An isoleucine in an exposed loop of the YlxR domain-containing protein from Fundidesulfovibrio meets both chains of the antibody Fv examined here. Changes in binding are estimated from computed structures, and neither the structures nor the outcomes have been checked by experiment.

Target: MNPRNEPYAGPVRTCMVCRRRFPKHELTRHIWNGDLTPDVAQILPGRGYYRCAGEACTAKFPKRAAAARKGKGEGKRDEA

Starting antibody: VH: EVQLQESGPSLVKPSQTLSLTCSVTGDSITKDAWSWIRKFPGNKLEYMGYILPGGSTHYHPSLKSRISITRDTSKNQYYLQLNSVTTEDTATYYCASLAKYVWGAGTTVTVSS VL: DIVLTQSPATLSVTPGDSVSLSCRASQSVNSFLHWYQQKSHESPRLLIKYASTLESGIPSRFSGSGSGTDFTLSINSVETEDFGMYFCQQLKSSSFTFGGGTKLEIK

The two are predicted to dock like this:
């Protein structure tokens, strides 16, 4: 849900840590390719792992993404 | 058809700010990320940075203290500002769609006293 | 920054020759590497995405291969319109970088 009073009709994704939904462009996408690679431009192919900008979420994200990589992802698959 | 066109001065004096505009037609600038790239004399390319659909930016580390990329969604335009230019900033400047790989024709900027 | 080293700097060939252009990365970029062509007085044109995927509208004589740190652009039977600059670009880092380019010129 967009927290502003304006409607948002674009793509939405879930932060893996706090489980809140955000417009996709408010999240930092990552992909797994041997390591957890930031995909700031949101263009790399593969399963997307998303976090919000919150400090706690940023700190916890690597562990959550590593756990989810084992085939139990929390976010929607997102091809670039 | 997405089309991009650069505009701005062709000559800028050292220590001034270089300001360029990219006018985008055929798509909304809120639906893609938009880049500035430059080509130096000698055919070396530098990816300067980009602005994301949400309005946040990413800049090349060597330019971070001097560069600003902004946009005006109502005009469907985005902008490059490069502060404190030197002759080393002489280049052809391109705007481009990051996701669609459509480039403008480029605009040559000379920094000279 | 991820440094991309292209070789050779200049490659002189006769139309009809088959050629290979090298791009080496200072660290693994997986398959996150693009190839561009830039002819005189033109903007760069995307040829190959993600190391090996031919962009729509690009002639099939172009192909790309490699992963990790060692990448090759191949042109099978060079045509006169192929002369110009070729650049690789990595997308592994969010701070994208280009290689120094290879000039393909007529012998």
């Amino acid at each position: 849900m967009n927290p502003r009073n304006e409607p948002y009709a674009g793509p939405v994704r879930t932060c893996m840590v706090c489980r809140r939904r955000f417009p996709k462009h408010e999240l930092t996408r990552h992909i797994w390719n041997g390591d957890l690679t930031p995909d700031v431009a949101q263009i790399l192919p593969g399963r997307g792992y998303y976090r919000c900008a919150g400090e706690a979420c940023t700190a916890k994200f690597p562990k959550r993404a590593a756990a989810a990589r084992k085939g139990k992802g929390e976010g929607k698959r997102d091809e670039a | 058809e997405v089309q991009l066109q650069e505009s701005g001065p062709s000559l800028v004096k050292p220590s001034q700010t270089l300001s360029l505009t990219c006018s985008v037609t055929g798509d909304s600038i809120t639906k893609d990320a938009w880049s500035w790239i430059r080509k130096f004399p000698g055919n070396k390319l530098e990816y300067m940075g980009y602005i994301l659909p949400g309005g946040s930016t990413h800049y090349h580390p060597s330019l971070k203290s001097r560069i600003s990329i902004t946009r005006d969604t109502s005009k469907n335009q985005y902008y490059l500002q490069l502060n404190s230019v030197t002759t080393e900033d002489t280049a052809t400047y391109y705007c481009a769609s990051l996701a669609k790989y459509v480039w403008g024709a480029g605009t040559t900027v000379t920094v000279s006293s | 920054d991820i440094v991309l080293t292209q070789s050779p700097a200049t490659l002189s060939v006769t139309p009809g020759d088959s050629v290979s252009l090298s791009c080496r990365a200072s660290q693994s970029v997986n398959s996150f590497l693009h190839w561009y062509q830039q002819k005189s007085h033109e903007s760069p044109r995307l040829l190959i995405k993600y190391a090996s995927t031919l962009e729509s509208g690009i002639p099939s004589r172009f192909s790309g291969s490699g992963s990790g740190t060692d990448f090759t652009l191949s042109i099978n039977s060079v045509e006169t319109e192929d002369f110009g600059m070729y650049f690789c670009q990595q997308l592994k880092s969010s701070s994208f970088t280009f290689g120094g380019g290879t000039k393909l010129e007529i012998k």

Antibody residues are marked HC (heavy chain) or LC (light chain) and numbered sequentially along each chain; unmarked residues belong to the target. The isoleucine, I43, initially rests against HC L98, LC L91 and LC F96, with the nonpolar V40, A41, L44 and P45 nearby. Beside this patch lies a polar stretch containing N33, D35 and T37. Each round makes one or more swaps in the template, the best design so far.

Round 1, HC Y50->V/HC G54->F/LC L91->F, is predicted to diminish binding sharply. In the template, HC Y50 lies against A41, HC G54 grazes H25, and LC L91 contacts I43. The variant has no reliable modeled placement, so its contacts cannot be read. Lost cover over A41 or crowding by either new ring could be responsible.

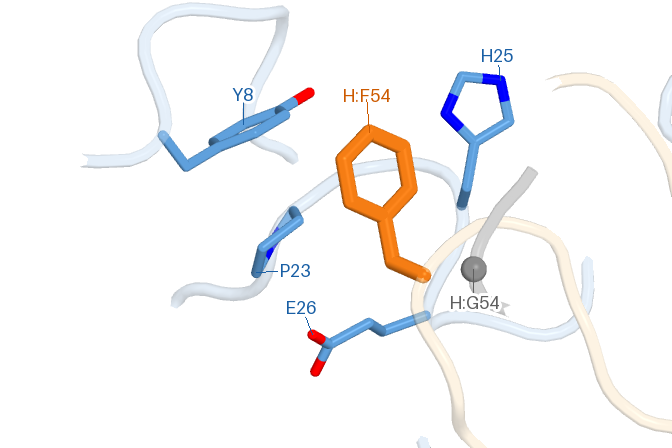
HC G54->F near Y8, P23, H25 and E26, with the old side chain gray, the new one orange and target residues blue. Here and below, any dashes link polar atoms that lie close in one sampled model; the text counts only contacts that most of the models share.

With HC A33->P/HC H58->L/HC A99->K in round 2, predicted affinity increases. Neither alanine had a steady contact. Now HC P33 in CDR-H1 brushes A41 and I43, and HC K99 in CDR-H3 lies against I43, which suits the hydrocarbon stem of a lysine. HC L58 settles onto V40, which the histidine only skimmed. Fuller nonpolar coverage probably explains the gain, and all three swaps enter the template.

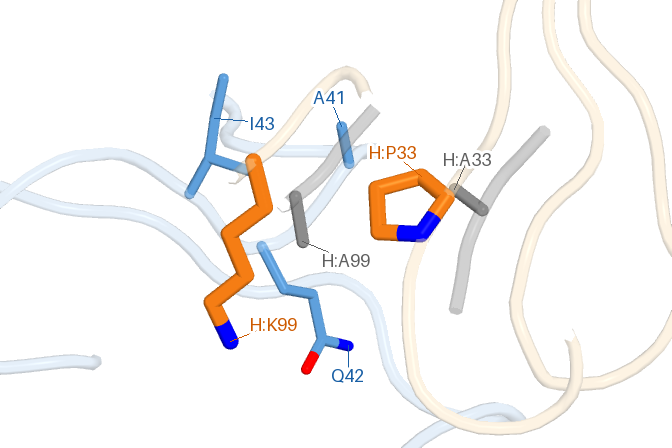
HC A99->K and HC A33->P beside A41, Q42 and I43.

Round 3 tries HC P33->A/HC K99->A/HC Y101->G, and predicted affinity decreases. HC A33 loses touch with the target, HC A99 scarcely reaches I43, and HC position 101 has no steady contact either way. This suggests that the proline, the lysine or both are useful, although the glycine might also loosen CDR-H3. The template stays.

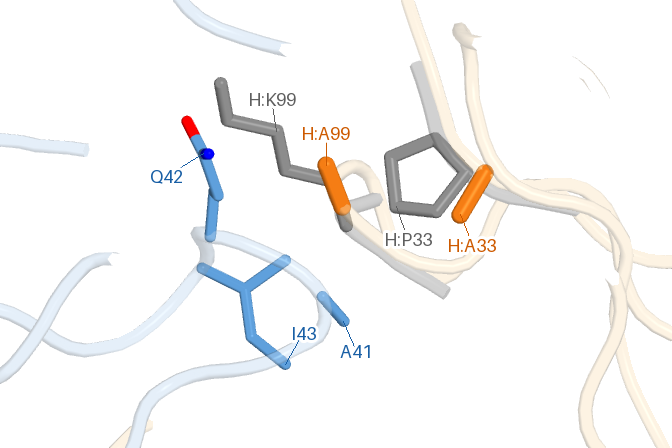
HC K99->A and HC P33->A with A41, Q42 and I43.

The single swap of round 4, HC L52->F, is predicted to diminish binding. The leucine in CDR-H2 contacts A41, and the phenylalanine reaches V40 as well. The added contact does not explain the loss; perhaps a rigid ring fits awkwardly here. The swap is dropped.

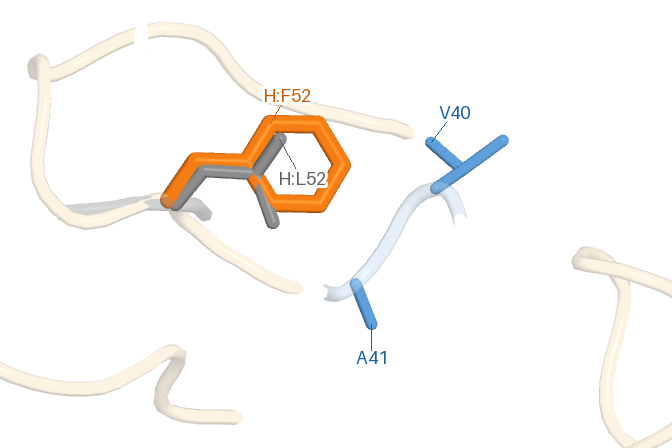
HC L52->F next to V40 and A41.

In round 5, HC P33->H/LC F32->Q brings a steep decrease in predicted affinity. HC P33 had sat lightly on A41 and I43, while LC F32 in CDR-L1 spanned I31, N33, T37 and L44. The variant cannot be positioned with confidence. Both swaps put polar groups against partly or wholly nonpolar surfaces, a plausible cost that cannot be assigned to either one.

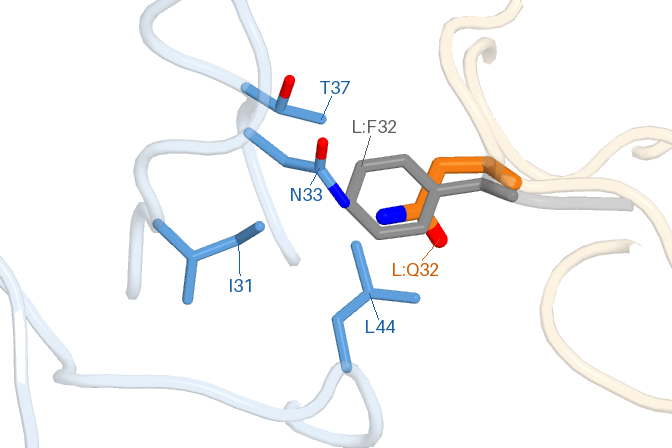
LC F32->Q near I31, N33, T37 and L44, with the variant overlaid on the earlier pose.

HC G54->L/LC N30->M, in round 6, is predicted to diminish binding greatly. HC L54 presses against H25 and E26. LC M30 still touches N33, but lacks the amide that hydrogen-bonded to its backbone. The salt bridge from LC K92 to D35 also disappears, as do the contacts of HC L98 with A41 and LC S94 with V40. Such scattered losses suggest that the whole antibody has shifted, and neither swap is kept.

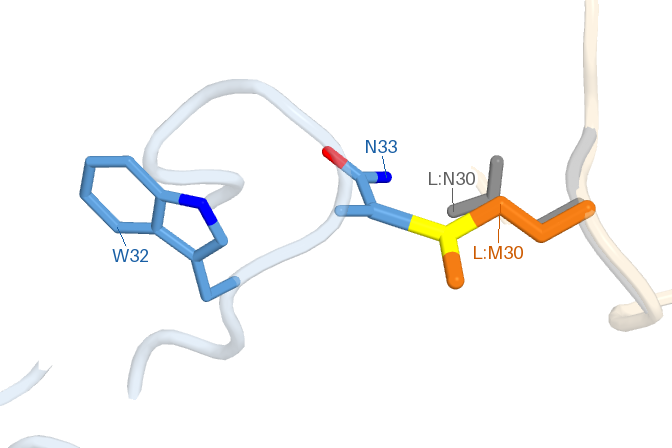
LC N30->M beside W32 and N33, with the old antibody overlaid on the new pose.

Predicted affinity decreases in round 7 with LC N30->R/LC Y50->D/LC S94->Q. LC R30 keeps the hydrogen bond to the N33 backbone, reaches G34 and forms a salt bridge with D35. LC D50 in CDR-L2 still meets P45 but loses the tyrosine's hydrogen bond to the I43 backbone, and LC Q94 touches V40 as the serine did. The new salt bridge is not enough to carry this combination, so the template stands.

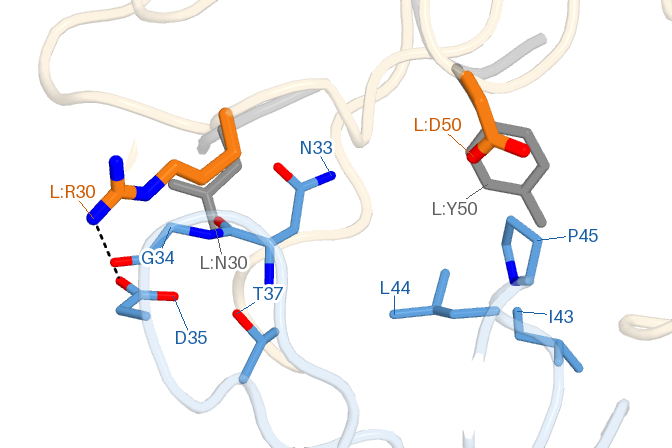
LC N30->R and LC Y50->D among N33, G34, D35, T37, I43, L44 and P45.

Round 8, LC S31->G, leaves predicted affinity essentially unchanged. Serine and glycine both just graze N33. Elsewhere, HC K99 gains a hydrogen bond to the A80 backbone and LC F96 reaches A41, while HC L98 leaves A41. The serine side chain seems to contribute little in this template, but it is retained.

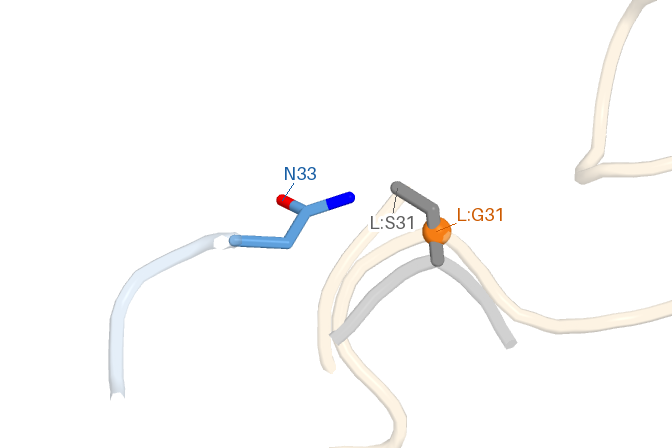
LC S31->G next to N33.

In round 9, HC L52->G/HC Y101->D is predicted to boost binding. HC G52 gives up the leucine's contact with A41, and HC D101, like the tyrosine, has no steady partner on the target. HC P33 now rests firmly on A41 and I43, although HC L98 loses A41, LC S94 eases off V40, and HC K99 approaches the like-charged K24. Removing bulk may let the proline seat better, which would fit the result with HC F52, but the aspartate could also contribute. Both swaps join the template.

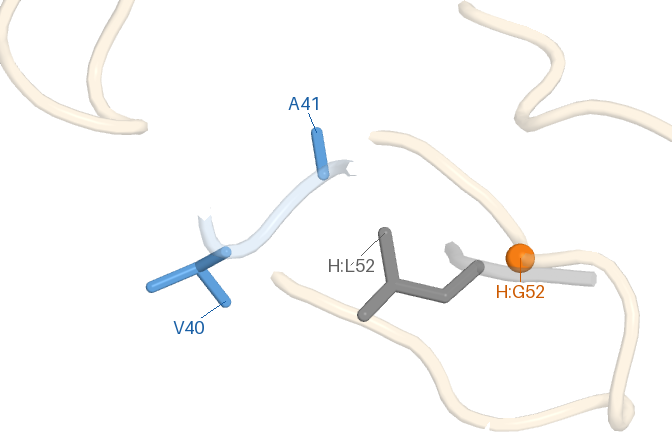
HC L52->G beside V40 and A41.

Round 10 tests LC N30->R alone, and predicted affinity decreases drastically. In this template, the asparagine hydrogen-bonds to D35, T37 and the backbone of N33. With arginine, no dependable pose emerges. A short amide that both donates and accepts hydrogen bonds probably fits this polar stretch better than a long cation, whatever salt bridge seemed available in round 7. LC N30 stays.

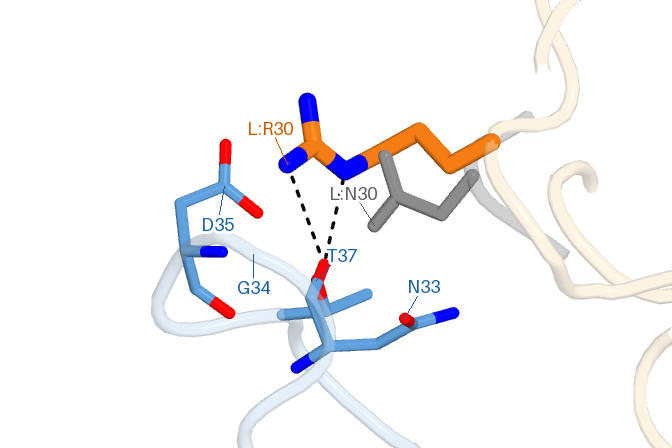
LC N30->R near N33, G34, D35 and T37.

For round 11, HC G54->R/LC S94->Y/LC F96->T, the prediction is greatly diminished binding. HC G54 and LC S94 had only skimmed H25 and V40, respectively, whereas LC F96 in CDR-L3 covered A41 and I43. The variant's placement is too uncertain to give contacts. Losing the ring may expose the nonpolar patch, or the larger side chains may obstruct its edges. None is adopted.

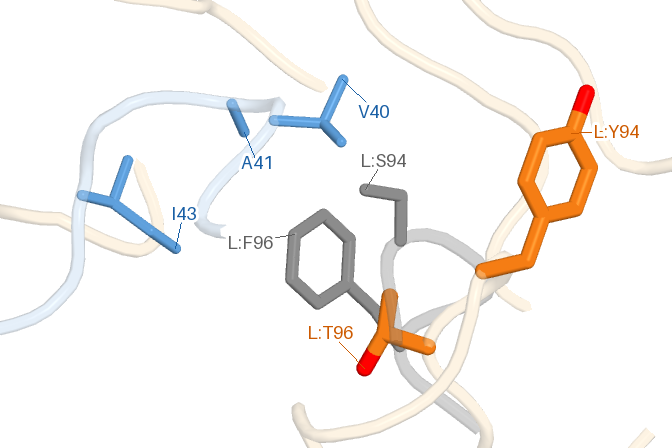
LC S94->Y and LC F96->T near V40, A41 and I43, with the variant overlaid on the earlier pose.

LC F32->L, in round 12, increases predicted affinity. The leucine keeps N33 and L44 but gives up I31 and T37. Its neighbors gain: LC S31 forms a backbone hydrogen bond with N33, LC N30 reaches G34, and HC L98 rests on I43. The smaller side chain apparently lets CDR-L1 settle closer while preserving nonpolar contact with L44. This variant becomes the template.

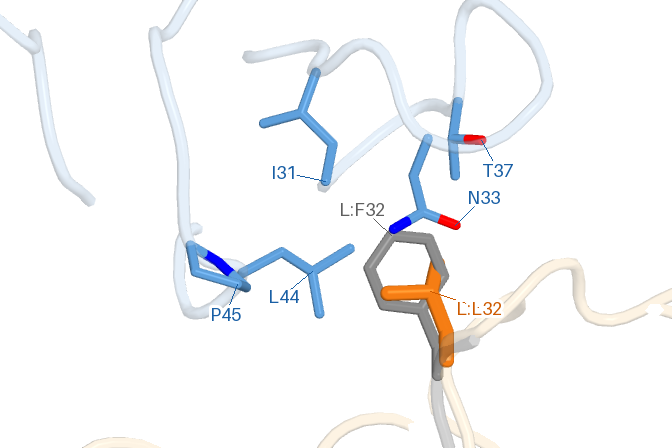
LC F32->L among I31, N33, T37, L44 and P45.

Round 13 combines HC P53->Y/LC S31->N/LC L32->F, and predicted affinity decreases markedly. The proline only grazed H25, whereas HC Y53 contacts H25 and Q42 and hydrogen-bonds to the Q42 backbone. LC N31 still bonds to N33, but the serine's backbone bond is gone. LC F32 regains I31 and T37, while HC L98 loses I43, LC N30 loses G34 and LC L91 loses L44. Round 12 suggests that the restored ring accounts for part of the decline. The template is unchanged.

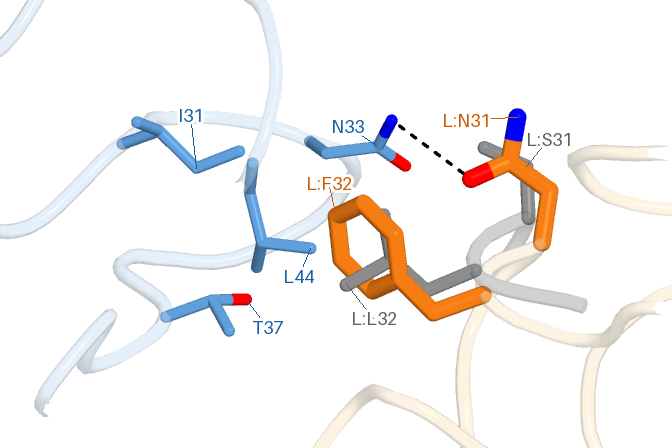
LC L32->F and LC S31->N with I31, N33, T37 and L44.

HC P33->A/HC G54->D/LC S94->D is predicted to diminish binding in round 14. HC A33 lets go of I43 and hardly reaches A41. HC D54 and LC D94 make fuller contact with H25 and V40, respectively, but neither forms a salt bridge, and LC N30 loses its bond to T37. Thinner nonpolar cover and a carboxylate against valine are both plausible costs. These swaps are set aside.

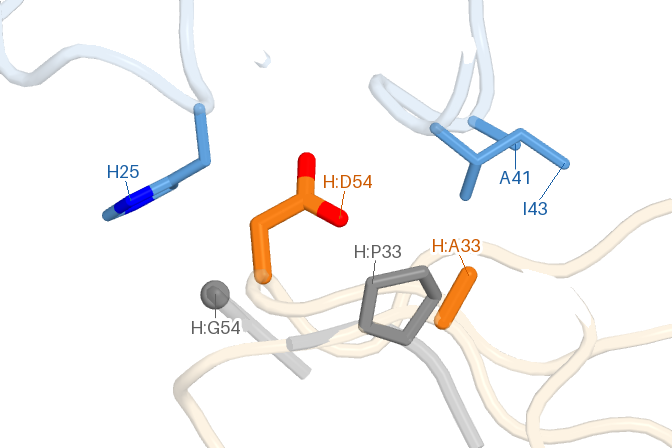
HC P33->A and HC G54->D near H25, A41 and I43.

With LC S31->W in round 15, predicted affinity decreases. The tryptophan spreads over I31, N33 and P45, but forfeits the serine's hydrogen bonds with N33. LC N30 gains a bond to N33 while losing G34 and its bond to T37. Since glycine was tolerated earlier, bulk that disturbs the polar network is a likely cause.

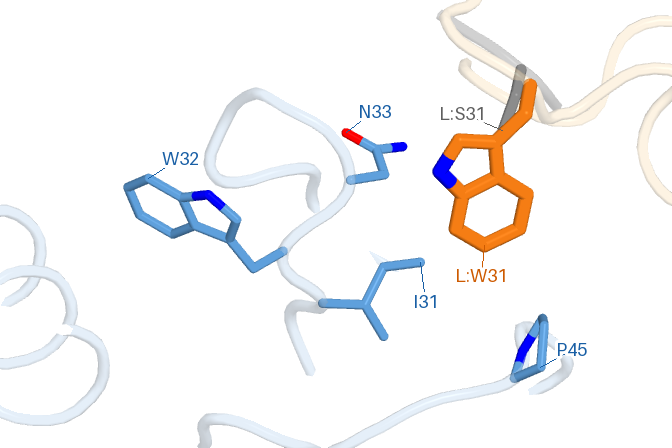
LC S31->W beside I31, W32, N33 and P45.

The best design is therefore the template from round 12, which carries HC A33->P/HC L52->G/HC H58->L/HC A99->K/HC Y101->D/LC F32->L. Its interface is modeled with confidence, and its predicted affinity is far above that of the starting antibody.

Final antibody: VH: EVQLQESGPSLVKPSQTLSLTCSVTGDSITKDPWSWIRKFPGNKLEYMGYIGPGGSTLYHPSLKSRISITRDTSKNQYYLQLNSVTTEDTATYYCASLKKDVWGAGTTVTVSS VL: DIVLTQSPATLSVTPGDSVSLSCRASQSVNSLLHWYQQKSHESPRLLIKYASTLESGIPSRFSGSGSGTDFTLSINSVETEDFGMYFCQQLKSSSFTFGGGTKLEIK

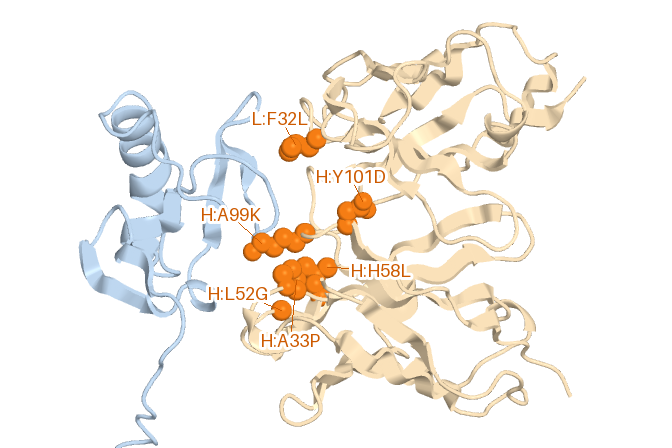
The final complex, with the target pale blue, the antibody pale orange and side chains that differ from the start as orange spheres.

For this target, the predictions favor close nonpolar coverage of A41 and I43, shared among HC P33, HC Y50, HC L98, the stem of HC K99 and LC F96. L44 is met by LC L32 and LC L91, with leucine preferred to phenylalanine at LC position 32, and P45 by LC Y50. The polar stretch favors short hydrogen-bonding side chains, LC N30 for N33, D35 and T37 and LC S31 for N33, alongside the positive charge of LC K92 paired with D35.

The predictions disfavor added bulk at HC position 52 and LC positions 30 and 31, even when it brings new contacts. Every variant replacing HC P33, HC G54 or LC S94 also fares worse, although none isolates those swaps. At this site, the models favor side chains compact enough to let their neighbors reach the target.